# Designing a nanobody against a ferritin/DPS domain protein

The binder covers a mostly helical surface on a ferritin/DPS domain-containing protein from Planctomycetota. Two helical stretches offer a mix of charged and hydrophobic side chains, with a loop alongside.

Target: MEDVCELLNDLLVIENRSLPMYLASARPWSGPEGAAAQAELSKIAVDQRRIVDILGGLIVSRGGMVDMGEFPMEFTDLHDLSVSFVLPQIIRRQRSDIVNIQRIAEQLSSDVACRSIAEEALGSAKGHLELLEELASARTVA

Starting nanobody: QVQLQESGGGLVQPGGSLRLSCAASGTTSLSPEMGWYRQAPGKERELVASIYRSGIADYAESVEGRFTISRDNVKNTLYLQMNSLKPEDTAMYYCRDIGRGSWGQGTQVTVSS

Co-folded model of the target and the binder:
Amino acid sequence: MEDVCELLNDLLVIENRSLPMYLASARPWSGPEGAAAQAELSKIAVDQRRIVDILGGLIVSRGGMVDMGEFPMEFTDLHDLSVSFVLPQIIRRQRSDIVNIQRIAEQLSSDVACRSIAEEALGSAKGHLELLEELASARTVA
Amino acid sequence: QVQLQESGGGLVQPGGSLRLSCAASGTTSLSPEMGWYRQAPGKERELVASIYRSGIADYAESVEGRFTISRDNVKNTLYLQMNSLKPEDTAMYYCRDIGRGSWGQGTQVTVSS
């Protein structure tokens, strides 16, 4: 029932409307503590934007229409909160995104190119989780 | 603009089942990400399950294996099948259009003998 383009658009929305993408653009924190978190989120967003671009090309090549999605409105509630409060929420959302990316990749088994980019997105998301966890751990030690 | 109306709540015994429905109006299509949330008295509202247009879904650990979220993109309807209900599932259940940030009014689920 689900076609390849619908799965690709879901993956695109996950990547394009993630917390790192939102926070990298919104830049809610100032000061030295927030600067380190902001820098890591910006690096994650660069990786995610690259994957979004590839997904857009695949969707068009398969005759689909790209749906960029919208950021969940609840992300706007994070602007007045400290880095130490928000970081666990970013990590929790990242874990959920990884689950969804993995399930998308599993359903793309019949399209090698699309499966390949979904697997790349999965590996990238796992690496991003490790960076976020290290950032959270460094704050508690320091 | 988007209006969400939940139904299907009620009183049920432990081990029982319920099926919640959420009908949407004021839109031609639901957002890519939709979800069911719940709030028990004195607790924070929590995500129970979320689902994307393709049917890709994720669940809170406490309900995984017992609850199934689904959606009908033609009818703009969201569902939550709740099996093996436990007293701790007692809560007000809310449908949410996550992209738009819209909430339904909620439907009460009470699990008690």
């Amino acid at each position: 029932m689900e076609d390849v383009c619908e799965l690709l658009n879901d993956l695109l929305v996950i990547e394009n409307r993630s917390l790192p993408m939102y926070l990298a653009s919104a830049r809610p924190w100032s000061g030295p503590e927030g600067a380190a978190a902001q820098a890591e989120l910006s690096k994650i967003a660069v990786d995610q934007r690259r994957i979004v671009d590839i997904l857009g090309g695949l969707i068009v090549s398969r005759g689909g229409m790209v749906d960029m999605g919208e950021f969940p409105m609840e992300f706007t509630d994070l602007h007045d909160l400290s880095v130490s409060f928000v970081l666990p929420q970013i990590i929790r959302r990242q874990r959920s995104d990884i689950v969804n990316i993995q399930r998308i990749a599993e359903q793309l088994s019949s399209d090698v190119a699309c499966r390949s980019i979904a697997e790349e997105a999965l590996g990238s998301a796992k690496g991003h989780l490790e960076l976020l966890e290290e950032l959270a751990s460094a704050r508690t030690v320091a | 603009q988007v209006q969400l109306q939940e139904s299907g709540g009620g009183l049920v015994q432990p081990g029982g089942s319920l099926r919640l429905s959420c009908a949407a109006s004021g839109t031609t299509s639901l957002s890519p990400e939709m979800g069911w949330y719940r709030q028990a008295p004195g607790k924070e509202r929590e995500l129970v399950a979320s689902i994307y247009r393709s049917g890709i879904a994720d669940y809170a650990e406490s309900v995984e294996g017992r609850f199934t979220i689904s959606r009908d993109n033609v009818k703009n309807t969201l569902y939550l099948q709740m099996n093996s209900l436990k007293p701790e599932d007692t809560a007000m259940y809310y449908c949410r259009d996550i992209g738009r940030g819209s909430w339904g009014q909620g439907t009460q689920v009470t699990v008690s003998s």

Nothing here is measured in a laboratory: both structures and outcomes come from computational prediction. Residues are numbered sequentially along each chain, not by an antibody scheme. Each round changes the working design, the best nanobody so far, and is compared with it.

## Round 1

If Y52N, R53G and S54Y go into CDR2, is the complex more or less stable?

Prediction: Much less stable. The variant has no reliable placement. Originally, Y52 rests on target D10 and I14, R53 pairs with target D67, and S54 hydrogen-bonds to D10. Disturbing all three may cost the loop its footing. The starting design stays.

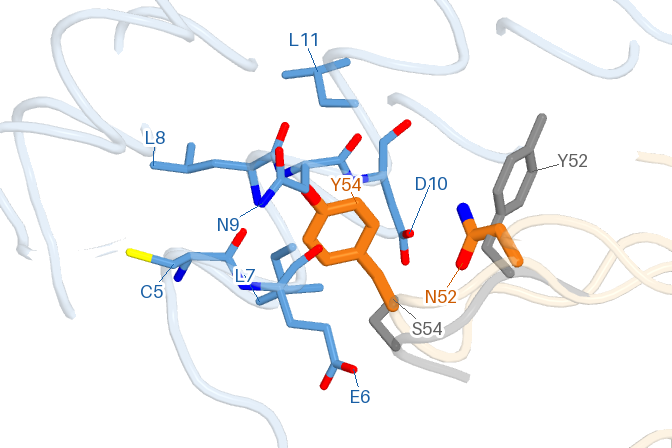
S54Y and Y52N laid onto the earlier pose near target E6, L7 and D10, with old side chains gray, new ones orange and the target blue. Dashes in these pictures mark polar contacts in a single prediction; the description keeps to bonds found in a majority of the models.

## Round 2

Does the D58Y variant, altered in CDR2, bind more tightly?

Prediction: Yes, more tightly. The aspartate hydrogen-bonds to target S96 and touches V99, while the tyrosine lies against both. Its broad ring probably covers this helix better, although binder I98 loses target P72. D58Y is carried forward.

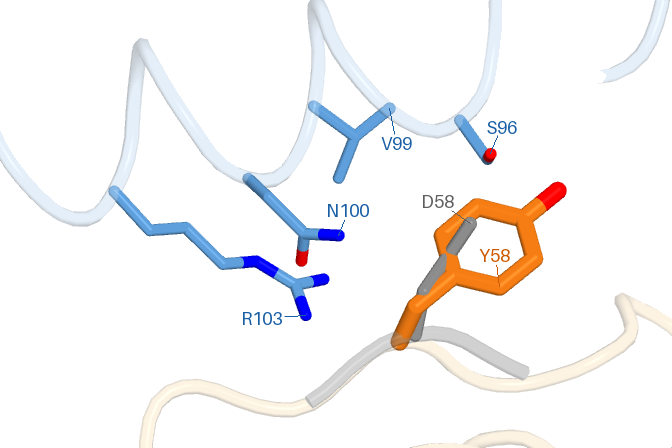
D58Y beside target S96 and V99.

## Round 3

Would an S54R variant beat the working design at binding?

Prediction: Probably not; it falls far short. Serine fits against target E6 and L7 and hydrogen-bonds to D10. Arginine might seem suited to these acidic neighbors, but no convincing pose emerges, so contacts cannot explain the loss. S54 stays.

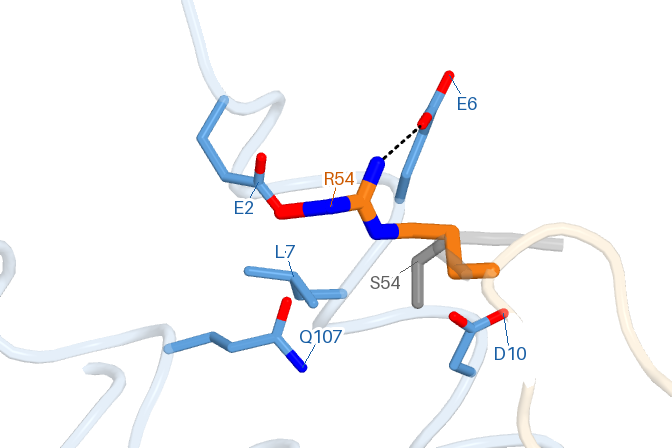
S54R near target E6, L7 and D10.

## Round 4

What do Y52L and I56F in CDR2, with I98R in CDR3, do to target engagement?

Prediction: Probably stronger engagement. L52 keeps the packing on target D10 and I14 but gives up a hydrogen bond to R93. F56, like isoleucine, lies across target L7, N100, R103 and I104, trading Q107 for D10.

Where I98 only grazes the target, R98 rests on P72, makes a backbone hydrogen bond with M73 and forms a salt bridge with E74, despite nearing the positive R93. Binder Y37 also gains a hydrogen bond to E74. A firmer hold on the target loop plausibly helps, but no change can be credited alone. All three are kept.

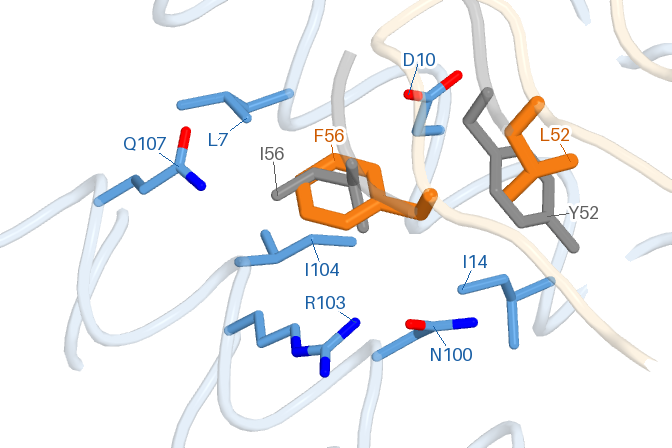
I56F and Y52L among target L7, D10, I14, N100 and I104.

## Round 5

With R96M and G101D in CDR3, is the complex more or less stable?

Prediction: Less stable. M96 touches target M73 but cannot replace arginine's salt bridge with E74. G101 skims M73, whereas D101 finds no lasting partner. Binder E33 also loses its salt bridge with target R93. Lost charge pairing is a likely cause, and both changes are dropped.

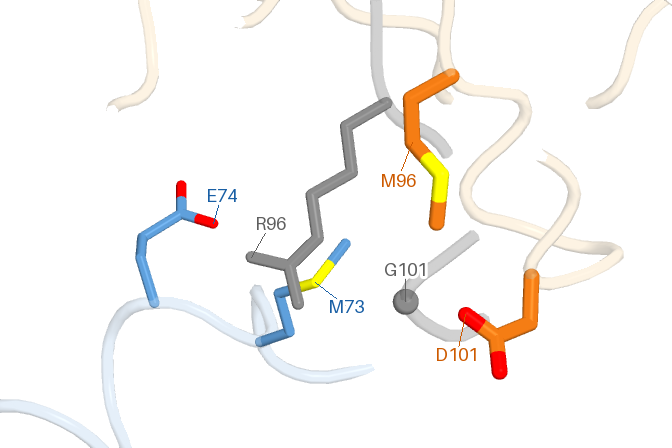
R96M and G101D near target M73 and E74.

## Round 6

Does the binder hold more tightly with the reversion Y58D?

Prediction: No, far less tightly, with no dependable pose. By now Y58 lies against target R93, S96 and D97 and hydrogen-bonds to D97. Aspartate removes the ring and could repel D97. The starting design accommodates D58, so the interface seems to have come to rely on tyrosine. Y58 remains.

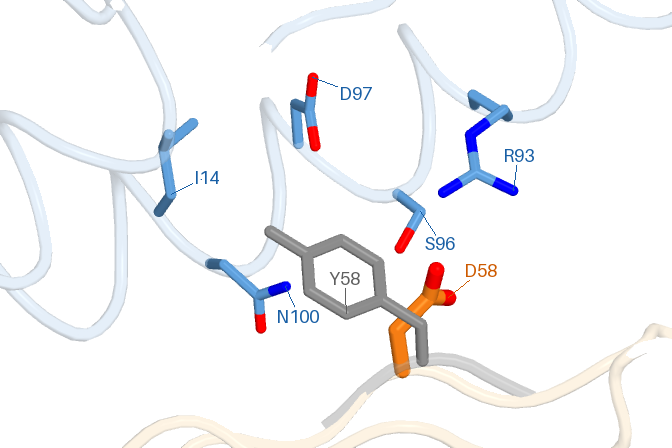
Y58D beside target R93, S96 and D97.

## Round 7

Would a variant with S54R and G101A outdo the working design at binding?

Prediction: Most likely, yes. R54 gives up serine's side-chain hydrogen bond to target D10 but keeps the backbone one. It adds salt bridges with target D3 and E6 and packs along E6, L7 and D10. A101, like glycine, only brushes target M73.

The charge match is a plausible source of the gain, yet S54R alone fares badly in round 3. The difference could lie in round 4's changes, in G101A, or in both. The pair joins the working design.

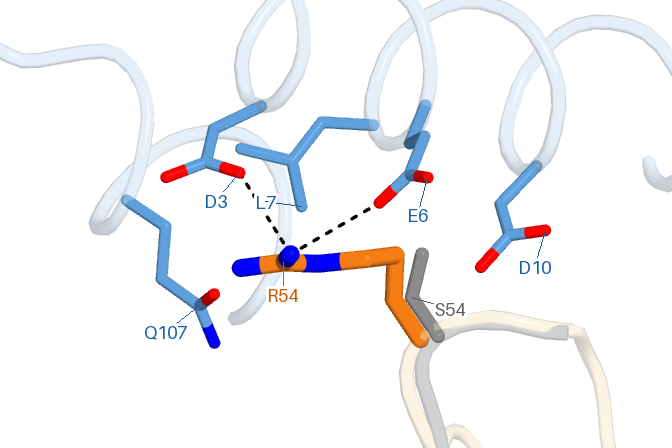
S54R beside target D3, E6, L7 and D10.

## Round 8

How do Y58D and A101G affect engagement?

Prediction: Probably much weaker engagement. The binder no longer settles in a clear position. Losing the tyrosine's hold on target R93, S96 and D97 could be enough, as in round 6, so little is learned about A101. Neither change is kept.

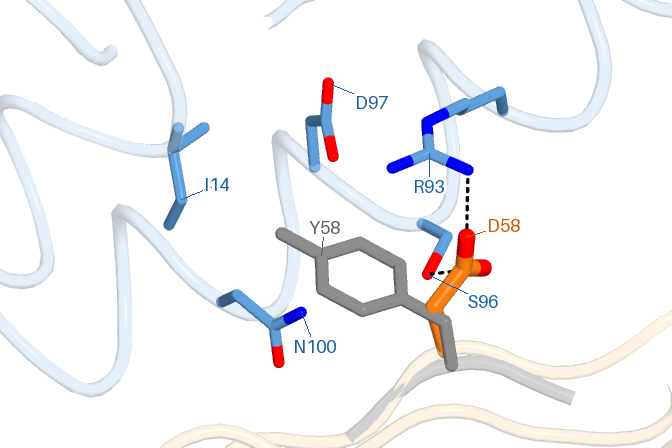
Y58D near target R93, S96 and D97.

## Round 9

Do R53L, R54T and Y58F make the complex more or less stable?

Prediction: Much less stable. All three retain packing but shed polar links. L53 loses the salt bridge with target D67. T54 loses those with D3 and E6, though it gains a hydrogen bond to D10. F58 lacks the hydroxyl that bonds to target D97. Binder E44 also approaches the like-charged target D77. These costs may add up, and the working design stands.

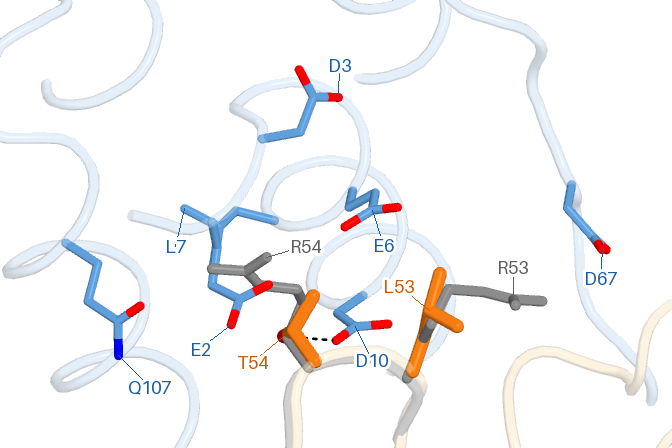
R54T and R53L near target D3, E6, D10 and D67.

## Round 10

Is binding tighter with F56Y and R98H?

Prediction: No, far weaker. Y56 touches the same residues as phenylalanine, although its hydroxyl may sit poorly near target L7 and I104. H98 keeps target P72 but loses the backbone bond to M73 and the salt bridge with E74. That is the more visible damage, but the effects cannot be separated. Both changes are discarded.

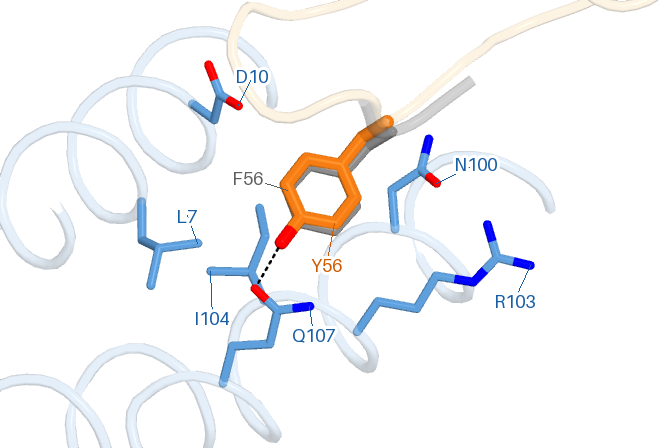
F56Y among target L7, N100, R103 and I104.

## Round 11

Would an F56P variant bind better than the working design?

Prediction: Probably not; it trails by a wide margin. Proline still meets target D10, N100 and I104 but no longer reaches L7 or R103. Binder P32, E33 and L52 lose contacts too, suggesting that this small, rigid residue both underfills the site and shifts the binder. F56 stays.

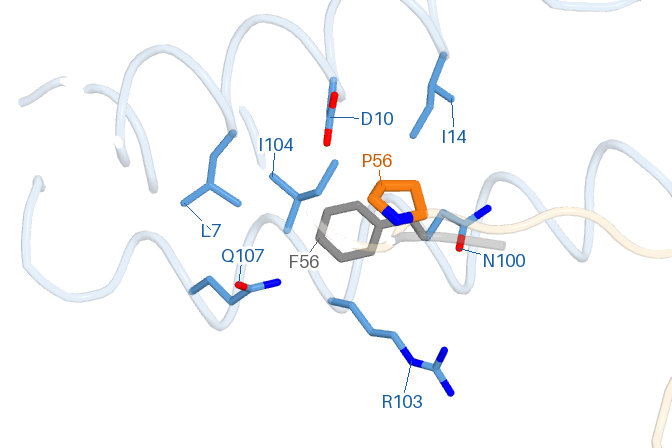
F56P near target L7, D10, N100 and I104.

## Round 12

What follows for engagement from L52R in CDR2 and R100M in CDR3?

Prediction: Probably much weaker engagement. R52 forms salt bridges with target D10 and D67 and touches V13, but abandons I14. Binder R100 only grazes target M73, and M100 has no consistent contact. The links from binder E33 to target R93 and from binder Y37 to target E74 also lose their polar bonds. New salt bridges apparently do not make up for a disturbed fit, and the pair is set aside.

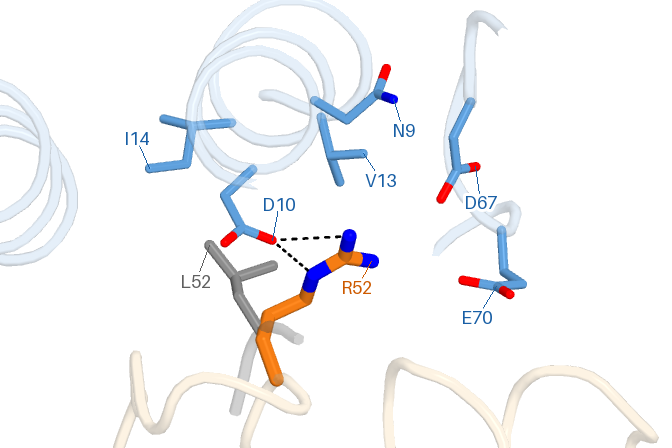
L52R near target D10, V13, I14 and D67.

## Round 13

With Y58I, R96L and R98Y, is the complex more or less stable?

Prediction: Much less stable, and no trustworthy pose is found. The changes remove the groups that hydrogen-bond to target D97 and form both salt bridges with target E74, probably weakening two anchors at once. None is adopted.

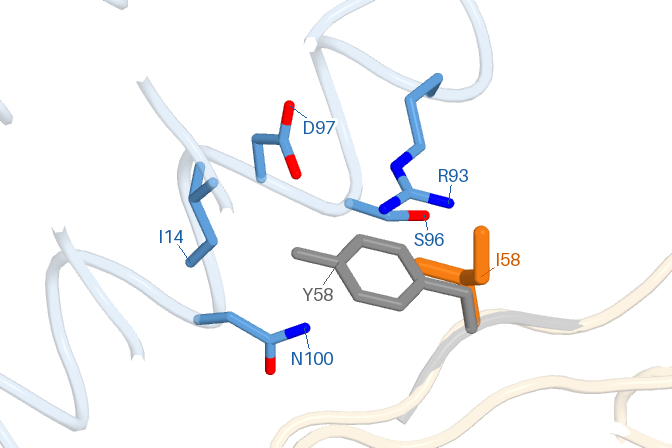
Y58I laid onto the earlier pose beside target R93, S96 and D97.

## Round 14

Does a variant with P32I in CDR1 and R53V in CDR2 bind more tightly?

Prediction: No, about as tightly. I32 keeps proline's contact with target D67 and adds N9 and V13. V53 loses the salt bridge with D67 but retains packing on target E6 and the backbone bond to D10. Extra packing may offset the lost charge pair, or neither may matter much. The working design is unchanged.

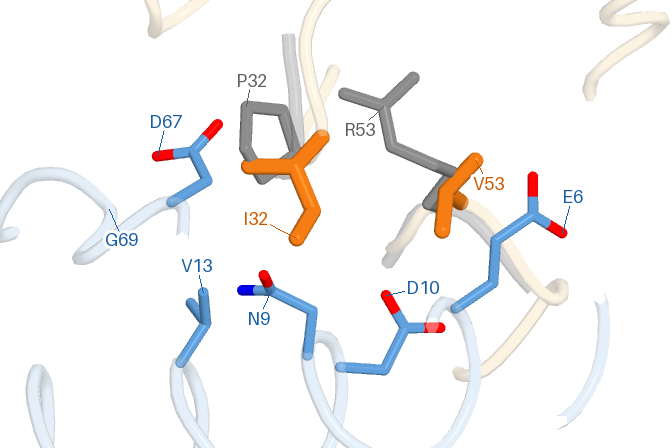
P32I and R53V near target E6, N9, V13 and D67.

## Round 15

Would F56Y with Y58T improve on the working design's binding?

Prediction: Probably not; it falls well behind, with no secure placement. One change adds a hydroxyl near target L7 and I104, and the other removes the ring lying on target R93, S96 and D97. Either could be responsible, and neither is kept.

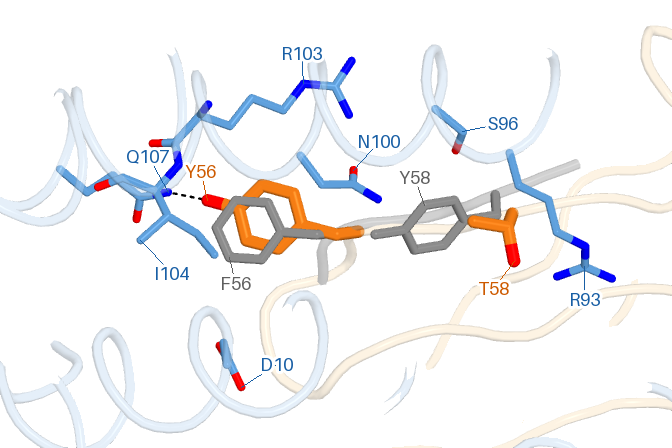
F56Y and Y58T near target R93, S96, N100 and I104.

## What this target wants

The best design comes from round 7 and carries Y52L, S54R, I56F, D58Y, I98R and G101A. It is predicted to bind far better than the start, with a confidently modelled interface.

Final nanobody: QVQLQESGGGLVQPGGSLRLSCAASGTTSLSPEMGWYRQAPGKERELVASILRRGFAYYAESVEGRFTISRDNVKNTLYLQMNSLKPEDTAMYYCRDRGRASWGQGTQVTVSS

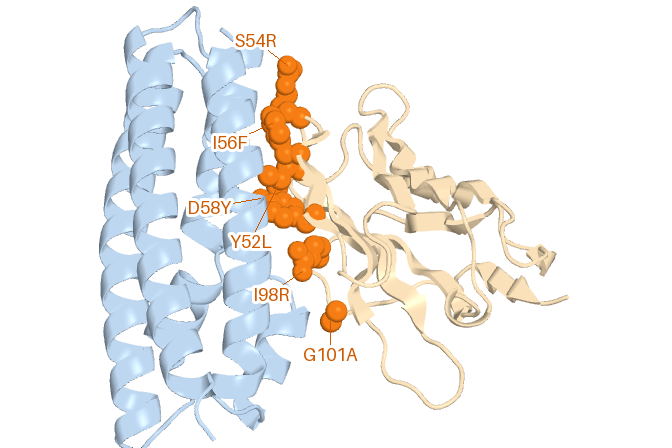
The final complex, with the target pale blue, the binder pale orange and side chains that differ from the start as orange spheres.

The predictions favor a CDR2 that spans both helical stretches. Tyrosine at binder position 58 has the clearest support, covering target S96 and bonding to D97. Position 56 suits a bulky hydrophobic residue such as phenylalanine against target L7 and I104, and position 52 suits leucine against I14. Arginine at 54 matches target D3 and E6, though it is favored only alongside the other changes. In CDR3, the predictions favor arginines at 96 and 98, converging on target E74.

Binder positions 32 and 53 appear more forgiving, at least when changed together. The predictions argue against proline at 56 and a return to aspartate at 58. Less directly, since these occur only in combination, they also disfavor tyrosine at 56, arginine at 52 and removing the positive charges that face E74.